Our target was a putative thioesterase from Actinomycetes. The site lay mostly on its loops, with a little strand and helix alongside.

The target sequence: MNDLTGLQAQRDFDVTDADTAAALGSGTVGVLGTPRLLAWLEAATVSALDGRLGDGETSVGTRVDLKHRKPSAVGSTVRCAAEVTGHDGRKLEFRATAHADDGTLLAEAAIHRAIVDESAFA

The starting binder, a nanobody: EVQLVESGGGLVQAGGSLRLSCAASGSISSIVAMGWYRQAPGKQRVVVASISSKGYAAYSNSVKGRFTISRDNAKNTVYLQMNSLKPEDTAVYYCWLVLESFSEYWGQGTQVTVSS

Here is the predicted structure of the unmutated complex.
């Protein structure tokens, strides 16, 4: 089992009217909802592992500590980046961030994923 | 420290139109979005439309195609053009904005009543 520490990826996402807290039902505000931002940050963690897990393996999110620091309006772009910061057996730790086009920090997170057999979740 | 002043509400027959205005003043640097919410009697306040500082608009499904939100960034003013009004559009309409700090501000509301 190779050490996955240092693997990273970036993903860019555009905020649409389907992505607001109001649209998601997680709040009433017409800006990017925290649950959607978390999904985008997790997508970046998945992208960091692309091609690096064994046959028949996948990963699942298990723990999140997210600080959503600034709102993002509909029509803005959010750059999500994730890096593996720890690997212990089947447990992976990530540092993840979200930035606006101008480099402003929008969010930061610690994300844990577990490597699991796909057949165990099928 | 932020004031929102709505105008343009009133009584209108079904099928008619109204235009709401809302001017923001005070400590209003770094506005991320402005918009309109409404509250019908006995119901929760819900979003109607919002518009980002770059001009991207979002609408609830119940008003798409009938309402248009716009803004004048120089005047920090948001407008809601309401066409083809229906009795179910009857509500108090609230102006809203959000700053980069996640601080939200609300107007006092303006009544819109649509008679059948």
């Amino acid at each position: 089992m190779n050490d996955l520490t240092g693997l990273q990826a970036q993903r860019d996402f555009d905020v649409t009217d389907a992505d607001t807290a109001a649209a998601l039902g997680s709040g009433t505000v017409g800006v990017l909802g925290t649950p959607r931002l978390l999904a985008w940050l997790e997508a970046a963690t998945v992208s960091a592992l692309d091609g690096r897990l064994g046959d028949g393996e996948t990963s699942v999110g298990t723990r999140v500590d997210l600080k959503h620091r600034k709102p993002s309006a509909v029509g803005s772009t959010v750059r999500c980046a994730a890096e593996v910061t720890g690997h212990d057996g089947r447990k992976l730790e990530f540092r993840a961030t979200a930035h606006a086009d101008d480099g402003t920090l929008l969010a930061e997170a610690a994300i844990h994923r577990a490597i699991v057999d796909e057949s165990a979740f099928a | 420290e932020v004031q929102l002043v709505e105008s343009g509400g009133g009584l209108v027959q079904a099928g008619g139109s109204l235009r709401l205005s809302c001017a923001a003043s005070g400590s209003i640097s770094s506005i991320v979005a402005m918009g309109w919410y409404r509250q019908a009697p006995g119901k929760q306040r819900v979003v109607v439309a919002s518009i980002s500082s770059k001009g991207y608009a979002a609408y609830s499904n119940s008003v798409k195609g009938r309402f248009t939100i716009s803004r004048d960034n120089a005047k920090n003013t948001v407008y809601l053009q309401m066409n083809s009004l229906k009795p179910e559009d009857t509500a108090v309409y609230y102006c809203w904005l959000v700053l980069e700090s996640f601080s939200e501000y609300w107007g006092q509301g303006t009544q819109v009543t649509v008679s059948s």

I will number residues sequentially along each chain, without an antibody scheme. All the structures and binding outcomes here were computed, not measured.

The site included two stretches of the target, Thr28 to Val31 and His68 to Gly75, along with Asp17 and Ala22. At the first stretch, the binder began with framework Tyr37 and with Trp96 and Glu104 from CDR3. Along the second, it placed Val32 from CDR1, Tyr56 and Ala58 from CDR2, and Phe102 from CDR3. Each mutant was made from, and compared with, the best design so far, which I will call the parent sequence.

## Mutant 1: Leu99Pro

Under Leu99Pro, in CDR3, predicted binding was impaired. Leucine had only grazed target Pro71, yet with proline the binder could not be placed reliably. Proline restricts the backbone and lacks an amide hydrogen, so it may have disturbed the loop's shape. Leucine stayed.

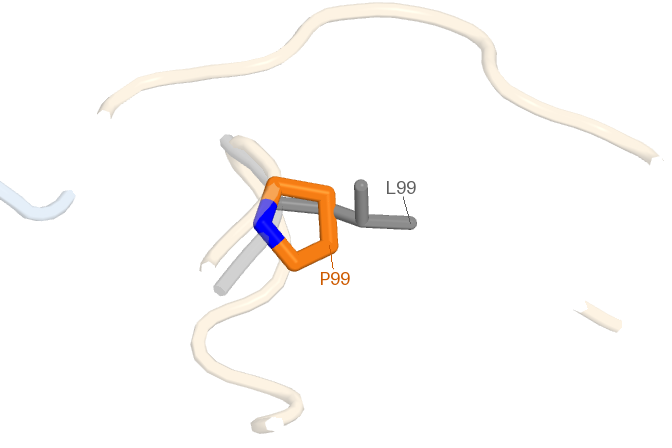
Leu99Pro, with the old side chain gray and the new one orange; target residues, blue in these close-ups, are here too distant to draw. The close-ups each come from a single predicted structure, whose polar contacts are dashed; a bond that most other predictions lack is treated as absent in the text.

## Mutant 2: Phe102Trp

With Phe102Trp, also in CDR3, the parent sequence was outperformed in predicted binding. Phenylalanine had lain along target His68 to Pro71. Tryptophan kept most of that packing, reached target Val31, and formed hydrogen bonds to the target backbone at His68 and Arg69. Its larger ring system carries an NH donor that phenylalanine lacks, which probably suited a surface offering both packing and free backbone groups. This change was carried forward.

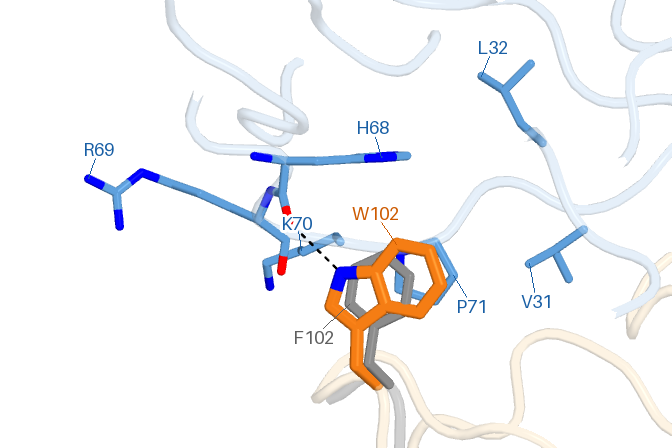
Phe102Trp beside target Val31, Leu32 and His68 to Pro71.

## Mutant 3: Tyr59Leu

Judged against the parent sequence, the Tyr59Leu mutant's modelled hold was neither firmer nor looser. This CDR2 tyrosine had brushed target Asp17, and leucine made no lasting contact. So light a touch apparently counted for little, and the parent sequence stood.

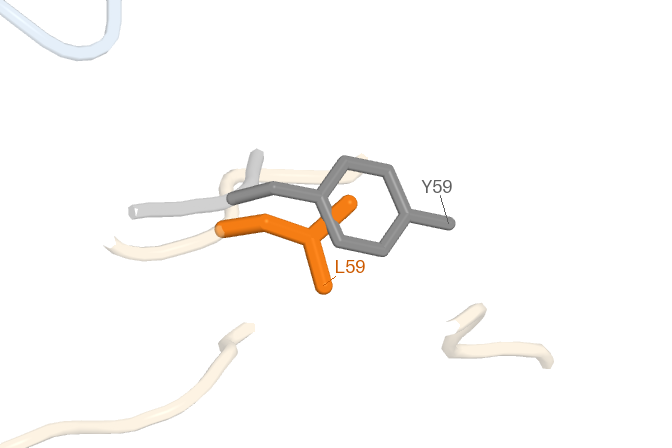
Tyr59Leu, with no target residue near enough to draw.

## Mutant 4: Trp96Val

Under Trp96Val, at the base of CDR3, predicted binding was severely impaired. Tryptophan had only skimmed target Val29, Gly30 and Val31, but valine left no dependable binding position. Those faint contacts hardly explained the loss; perhaps the large ring also supported the binder's own loop. We kept tryptophan.

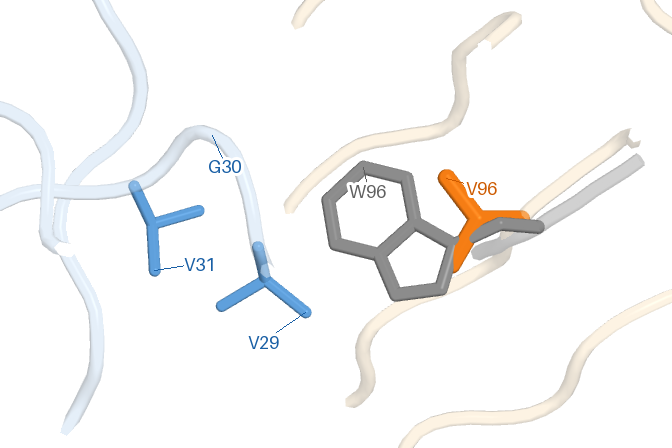
Trp96Val beside target Val29, Gly30 and Val31.

## Mutant 5: Glu104Arg

Against Glu104Arg, in CDR3, the parent sequence remained the better predicted binder. Arginine rested against target Val29, which glutamate had scarcely reached, and binder Val98 settled onto target Pro71. But binder Tyr37 lost its hydrogen bond to the backbone of target Gly30. That loss, or the reversal of charge, may have outweighed the extra packing.

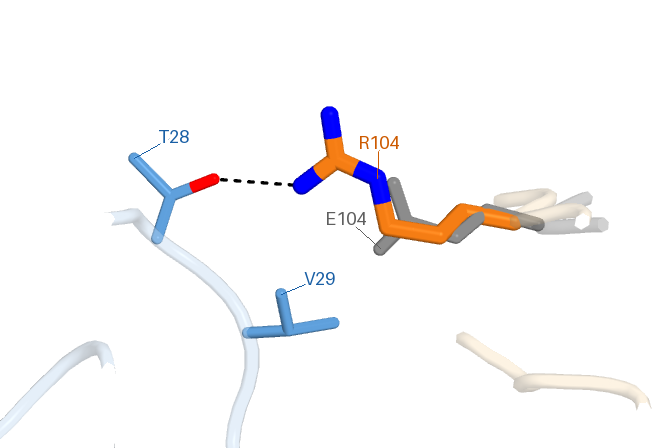
Glu104Arg beside target Thr28 and Val29.

## Mutant 6: Tyr56Leu

The Tyr56Leu mutant's modelled hold was far looser than that of the parent sequence. This CDR2 tyrosine had covered target Gly75, whereas leucine found no steady partner, and binder Ala58 also lost its packing against target Val74. Glycine leaves the backbone exposed, and a flat ring may have reached across it better than a shorter, branched side chain. The change was dropped.

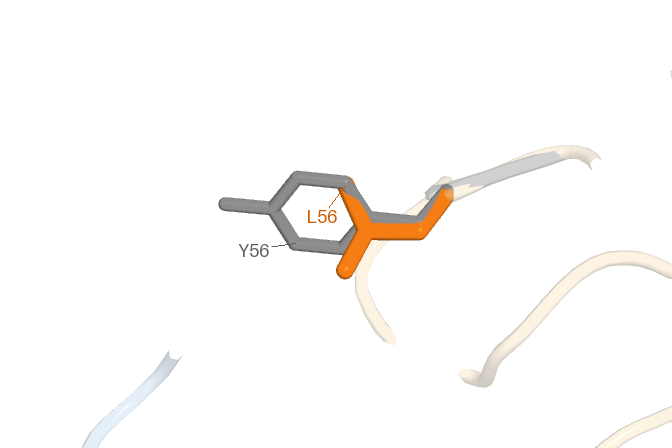
Tyr56Leu, with the old binder laid onto the new pose and no target residue near enough to draw.

## Mutant 7: Ser52Thr/Tyr56Gln/Tyr59Thr

Under Ser52Thr/Tyr56Gln/Tyr59Thr, all in CDR2, predicted binding was impaired. Position 52 kept a faint touch on target Ala73 but lost Val74, position 56 moved from target Gly75 to Ser76, and position 59 no longer brushed target Asp17.

The whole binder shifted. Its Val47 now met target Asp17, its Ser50 hydrogen-bonded to the backbone of target Val74, and its Lys54 formed a salt bridge with target Asp102. In exchange, its Val32 lost packing against target Ala73, its Lys64 lost a salt bridge to target Asp17, and its Trp102 lost the hydrogen bond to target His68. The trade seemed unfavorable, though no single change could be blamed, and none was kept.

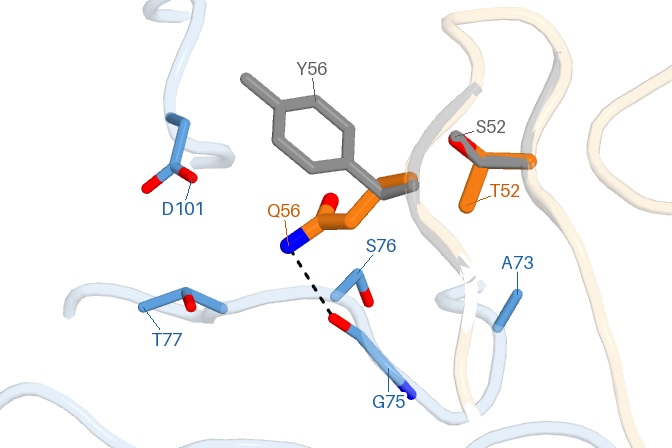
Tyr56Gln and Ser52Thr near target Ala73, Gly75 and Ser76, with the old binder laid onto the new pose.

## Mutant 8: Ser30Gly/Trp102Phe/Ser103Asp

Against Ser30Gly/Trp102Phe/Ser103Asp, the parent sequence was expected to bind better, and it stayed. Binder positions 30, in CDR1, and 103, in CDR3, had no regular target contact before or after. Phenylalanine at 102 gave up target Val31 and both backbone hydrogen bonds. That was the likely cause, since mutant 2 had compared these rings alone, although the other changes may have contributed.

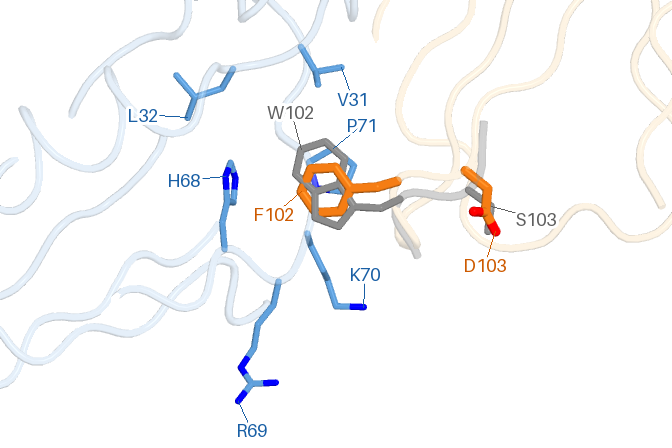
Trp102Phe and Ser103Asp with target Val31, Leu32 and His68 to Pro71.

## Mutant 9: Trp102Ile

Next to the parent sequence, the Trp102Ile mutant's computed hold was far looser. Tryptophan had bridged target Val31 and the stretch from His68 to Pro71; with isoleucine, no convincing complex emerged. The predicted order was now tryptophan, phenylalanine, isoleucine, suggesting that this spot rewarded a broad aromatic face, ideally with a hydrogen bond donor. Tryptophan remained.

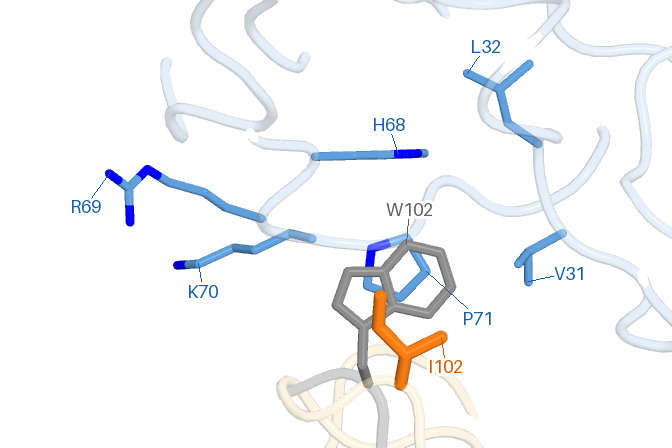
Trp102Ile beside target Val31, Leu32 and His68 to Pro71.

## Mutant 10: Tyr56Lys/Tyr59Phe/Glu104Leu

Under Tyr56Lys/Tyr59Phe/Glu104Leu, predicted binding was roughly preserved. Lysine still covered target Gly75, perhaps using its long carbon chain in place of the ring, and phenylalanine still grazed target Asp17. Leucine pressed more closely on target Val29 than glutamate had.

As in mutant 5, binder Val98 gained packing against target Pro71 while binder Tyr37 lost its bond to target Gly30, so that exchange alone could not explain the earlier setback. Effects may have cancelled here, and the parent sequence was retained.

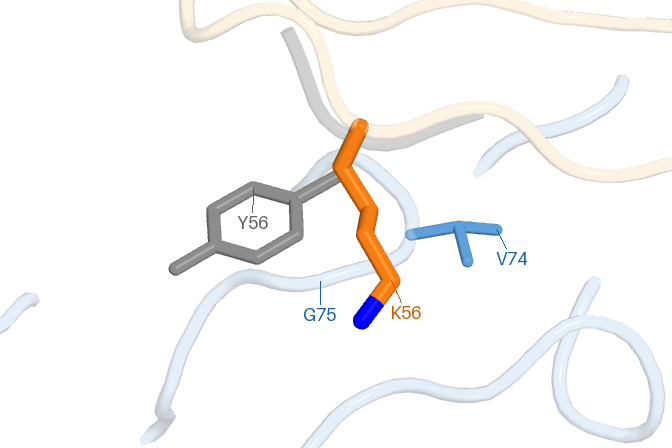
Tyr56Lys beside target Val74 and Gly75.

## Mutant 11: Val98Ile

With Val98Ile, in CDR3, the parent sequence was surpassed as a predicted binder. Valine had only just reached target Val31 and Pro71, whereas isoleucine sat snugly against both. One extra carbon probably filled a gap between these nonpolar residues while preserving valine's branching near the backbone. This became the new parent sequence.

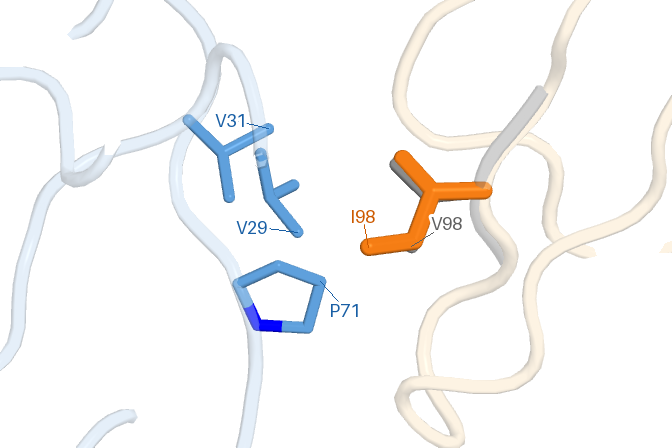
Val98Ile among target Val29, Val31 and Pro71.

## Mutant 12: Val32Tyr/Ser50Glu/Leu99Met

The Val32Tyr/Ser50Glu/Leu99Met mutant, with a change in each CDR, had a far looser modelled hold than the parent sequence. Tyrosine kept valine's contacts with target Pro71 and Ala73, adding Ser72 and a hydrogen bond to the Ala73 backbone. Glutamate pressed on target Gly30, which serine had grazed, and methionine, like leucine, hardly met target Pro71. Binder Ile98, however, lost its packing against that proline.

Notice that added contacts did not ensure a better design. Crowding or a partly buried charge might have been responsible, but the changes were not separated. All were discarded.

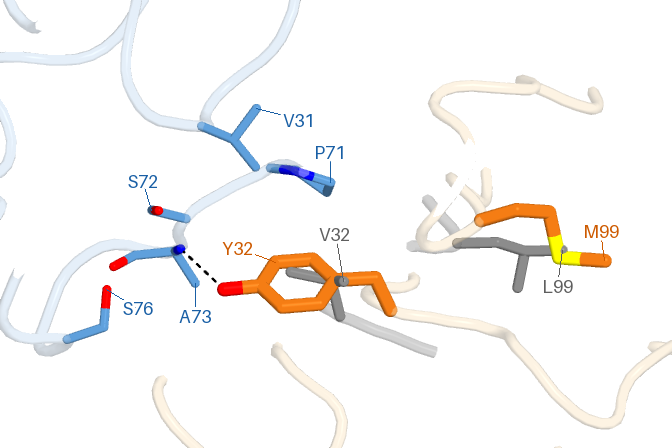
Val32Tyr and Leu99Met near target Val31, Pro71, Ser72 and Ala73.

## Mutant 13: Tyr59Leu

Under Tyr59Leu, now tried with Ile98 present, predicted binding was essentially preserved. Both side chains lightly touched target Asp17, which again suggested that the ring was dispensable. The parent sequence kept its tyrosine.

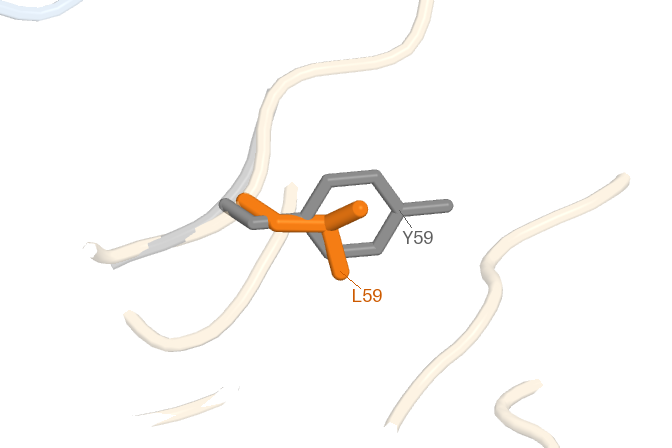
Tyr59Leu, with no target residue within drawing distance.

## Mutant 14: Ser50Thr

With Ser50Thr, in CDR2, the parent sequence was outperformed in computed binding. Serine and threonine both just skimmed target Gly30, so the contacts did not explain the gain. Threonine keeps the hydroxyl and adds a methyl group, which might have steadied the binder's own strand. It was carried forward.

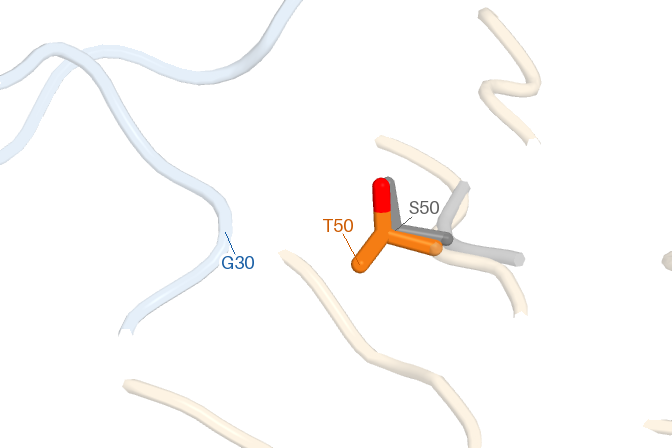
Ser50Thr beside target Gly30.

## Mutant 15: Tyr56Leu

Judged against this newer parent sequence, the Tyr56Leu mutant's predicted hold was looser. This time leucine kept tyrosine's contact with target Gly75, and the penalty was smaller than in mutant 6. Reaching the glycine was apparently not enough; the branched side chain may still have fitted it less well. Tyrosine stayed.

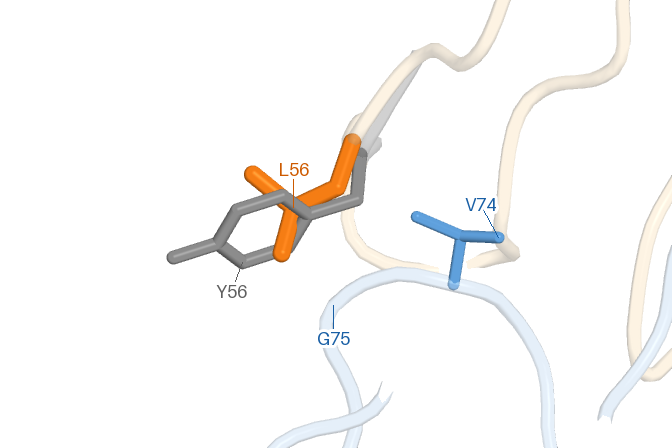
Tyr56Leu beside target Val74 and Gly75.

## Mutant 16: Ser52Tyr/Glu100Gln/Trp102Phe

Under Ser52Tyr/Glu100Gln/Trp102Phe, predicted binding was greatly impaired. In the parent sequence, Ser52 had brushed target Ala73 and Val74, Glu100 in CDR3 had formed a salt bridge with target Lys70, and Trp102 had made its backbone hydrogen bonds. The mutant had no trustworthy placement at all. Phenylalanine had already fared worse than tryptophan, and bulk at 52 may have compounded that, but the blame could not be apportioned. Nothing was kept.

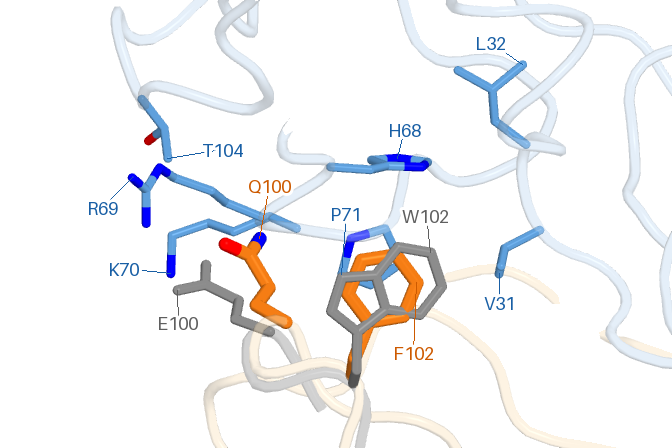
Trp102Phe and Glu100Gln near target Val31 and His68 to Pro71.

## Mutant 17: Ala57Pro/Glu100Ser/Ser103Gln

With Ala57Pro/Glu100Ser/Ser103Gln, the parent sequence was overtaken as a predicted binder. Proline, in CDR2, grazed target Val74, where alanine had made no steady contact. Serine at 100 exchanged the salt bridge for light touches on target Arg69, Lys70 and Pro71, and position 103 remained without a regular partner. These contacts did not readily explain the gain, although proline may have stiffened its loop. The changes were kept together, and none could claim individual credit.

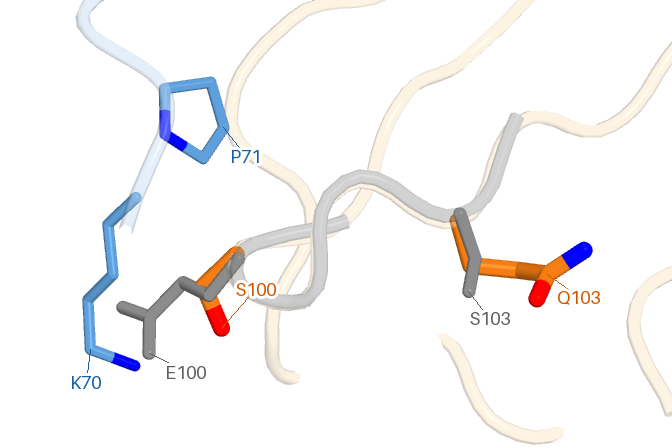
Glu100Ser and Ser103Gln with target Lys70 and Pro71.

## What this target wanted

That last mutant was the best design overall, with far better predicted binding than the start and a confidently modelled interface. It carried Ser50Thr/Ala57Pro/Val98Ile/Glu100Ser/Phe102Trp/Ser103Gln.

The final sequence: EVQLVESGGGLVQAGGSLRLSCAASGSISSIVAMGWYRQAPGKQRVVVATISSKGYPAYSNSVKGRFTISRDNAKNTVYLQMNSLKPEDTAVYYCWLILSSWQEYWGQGTQVTVSS

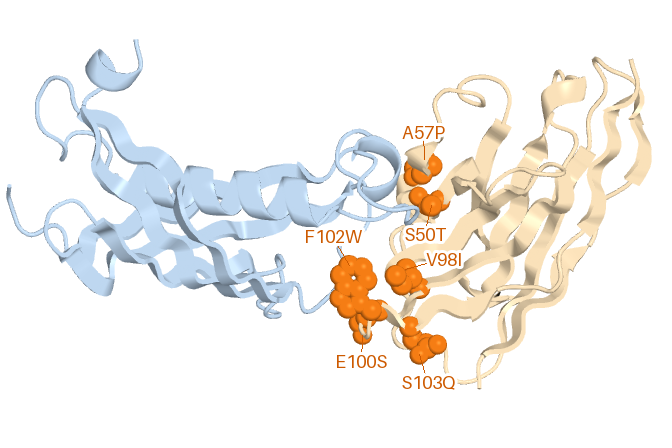
The final complex, with the target pale blue, the binder pale orange, and side chains that differ from the start as orange spheres.

So what did the predictions favor? In CDR3, they favored tryptophan at 102, spanning target Val31 and His68 to Pro71 and hydrogen-bonding to the backbone, with nonpolar isoleucine at 98 against target Val31 and Pro71. In CDR2, they favored small, neutral threonine at 50 and tyrosine at 56 over target Val74 and Gly75, although lysine at 56 was tolerated in one combination.

Four more binder residues completed the interface, none tested alone: Val32 against target Pro71 and Ala73, Ala58 against target Val74, Tyr37 hydrogen-bonded to the backbone of target Thr28 and Gly30, and Lys64 paired with target Asp17. Binder position 59 accepted leucine, and the salt bridge from 100 was dispensable in the final combination.

The predictions argued against proline at binder position 99, arginine at 104, and replacing the aromatic rings at 56, 96 or 102 with branched aliphatic side chains. Overall, they favored close packing and hydrogen bonds to the target's backbone, gained without displacing the contacts already there.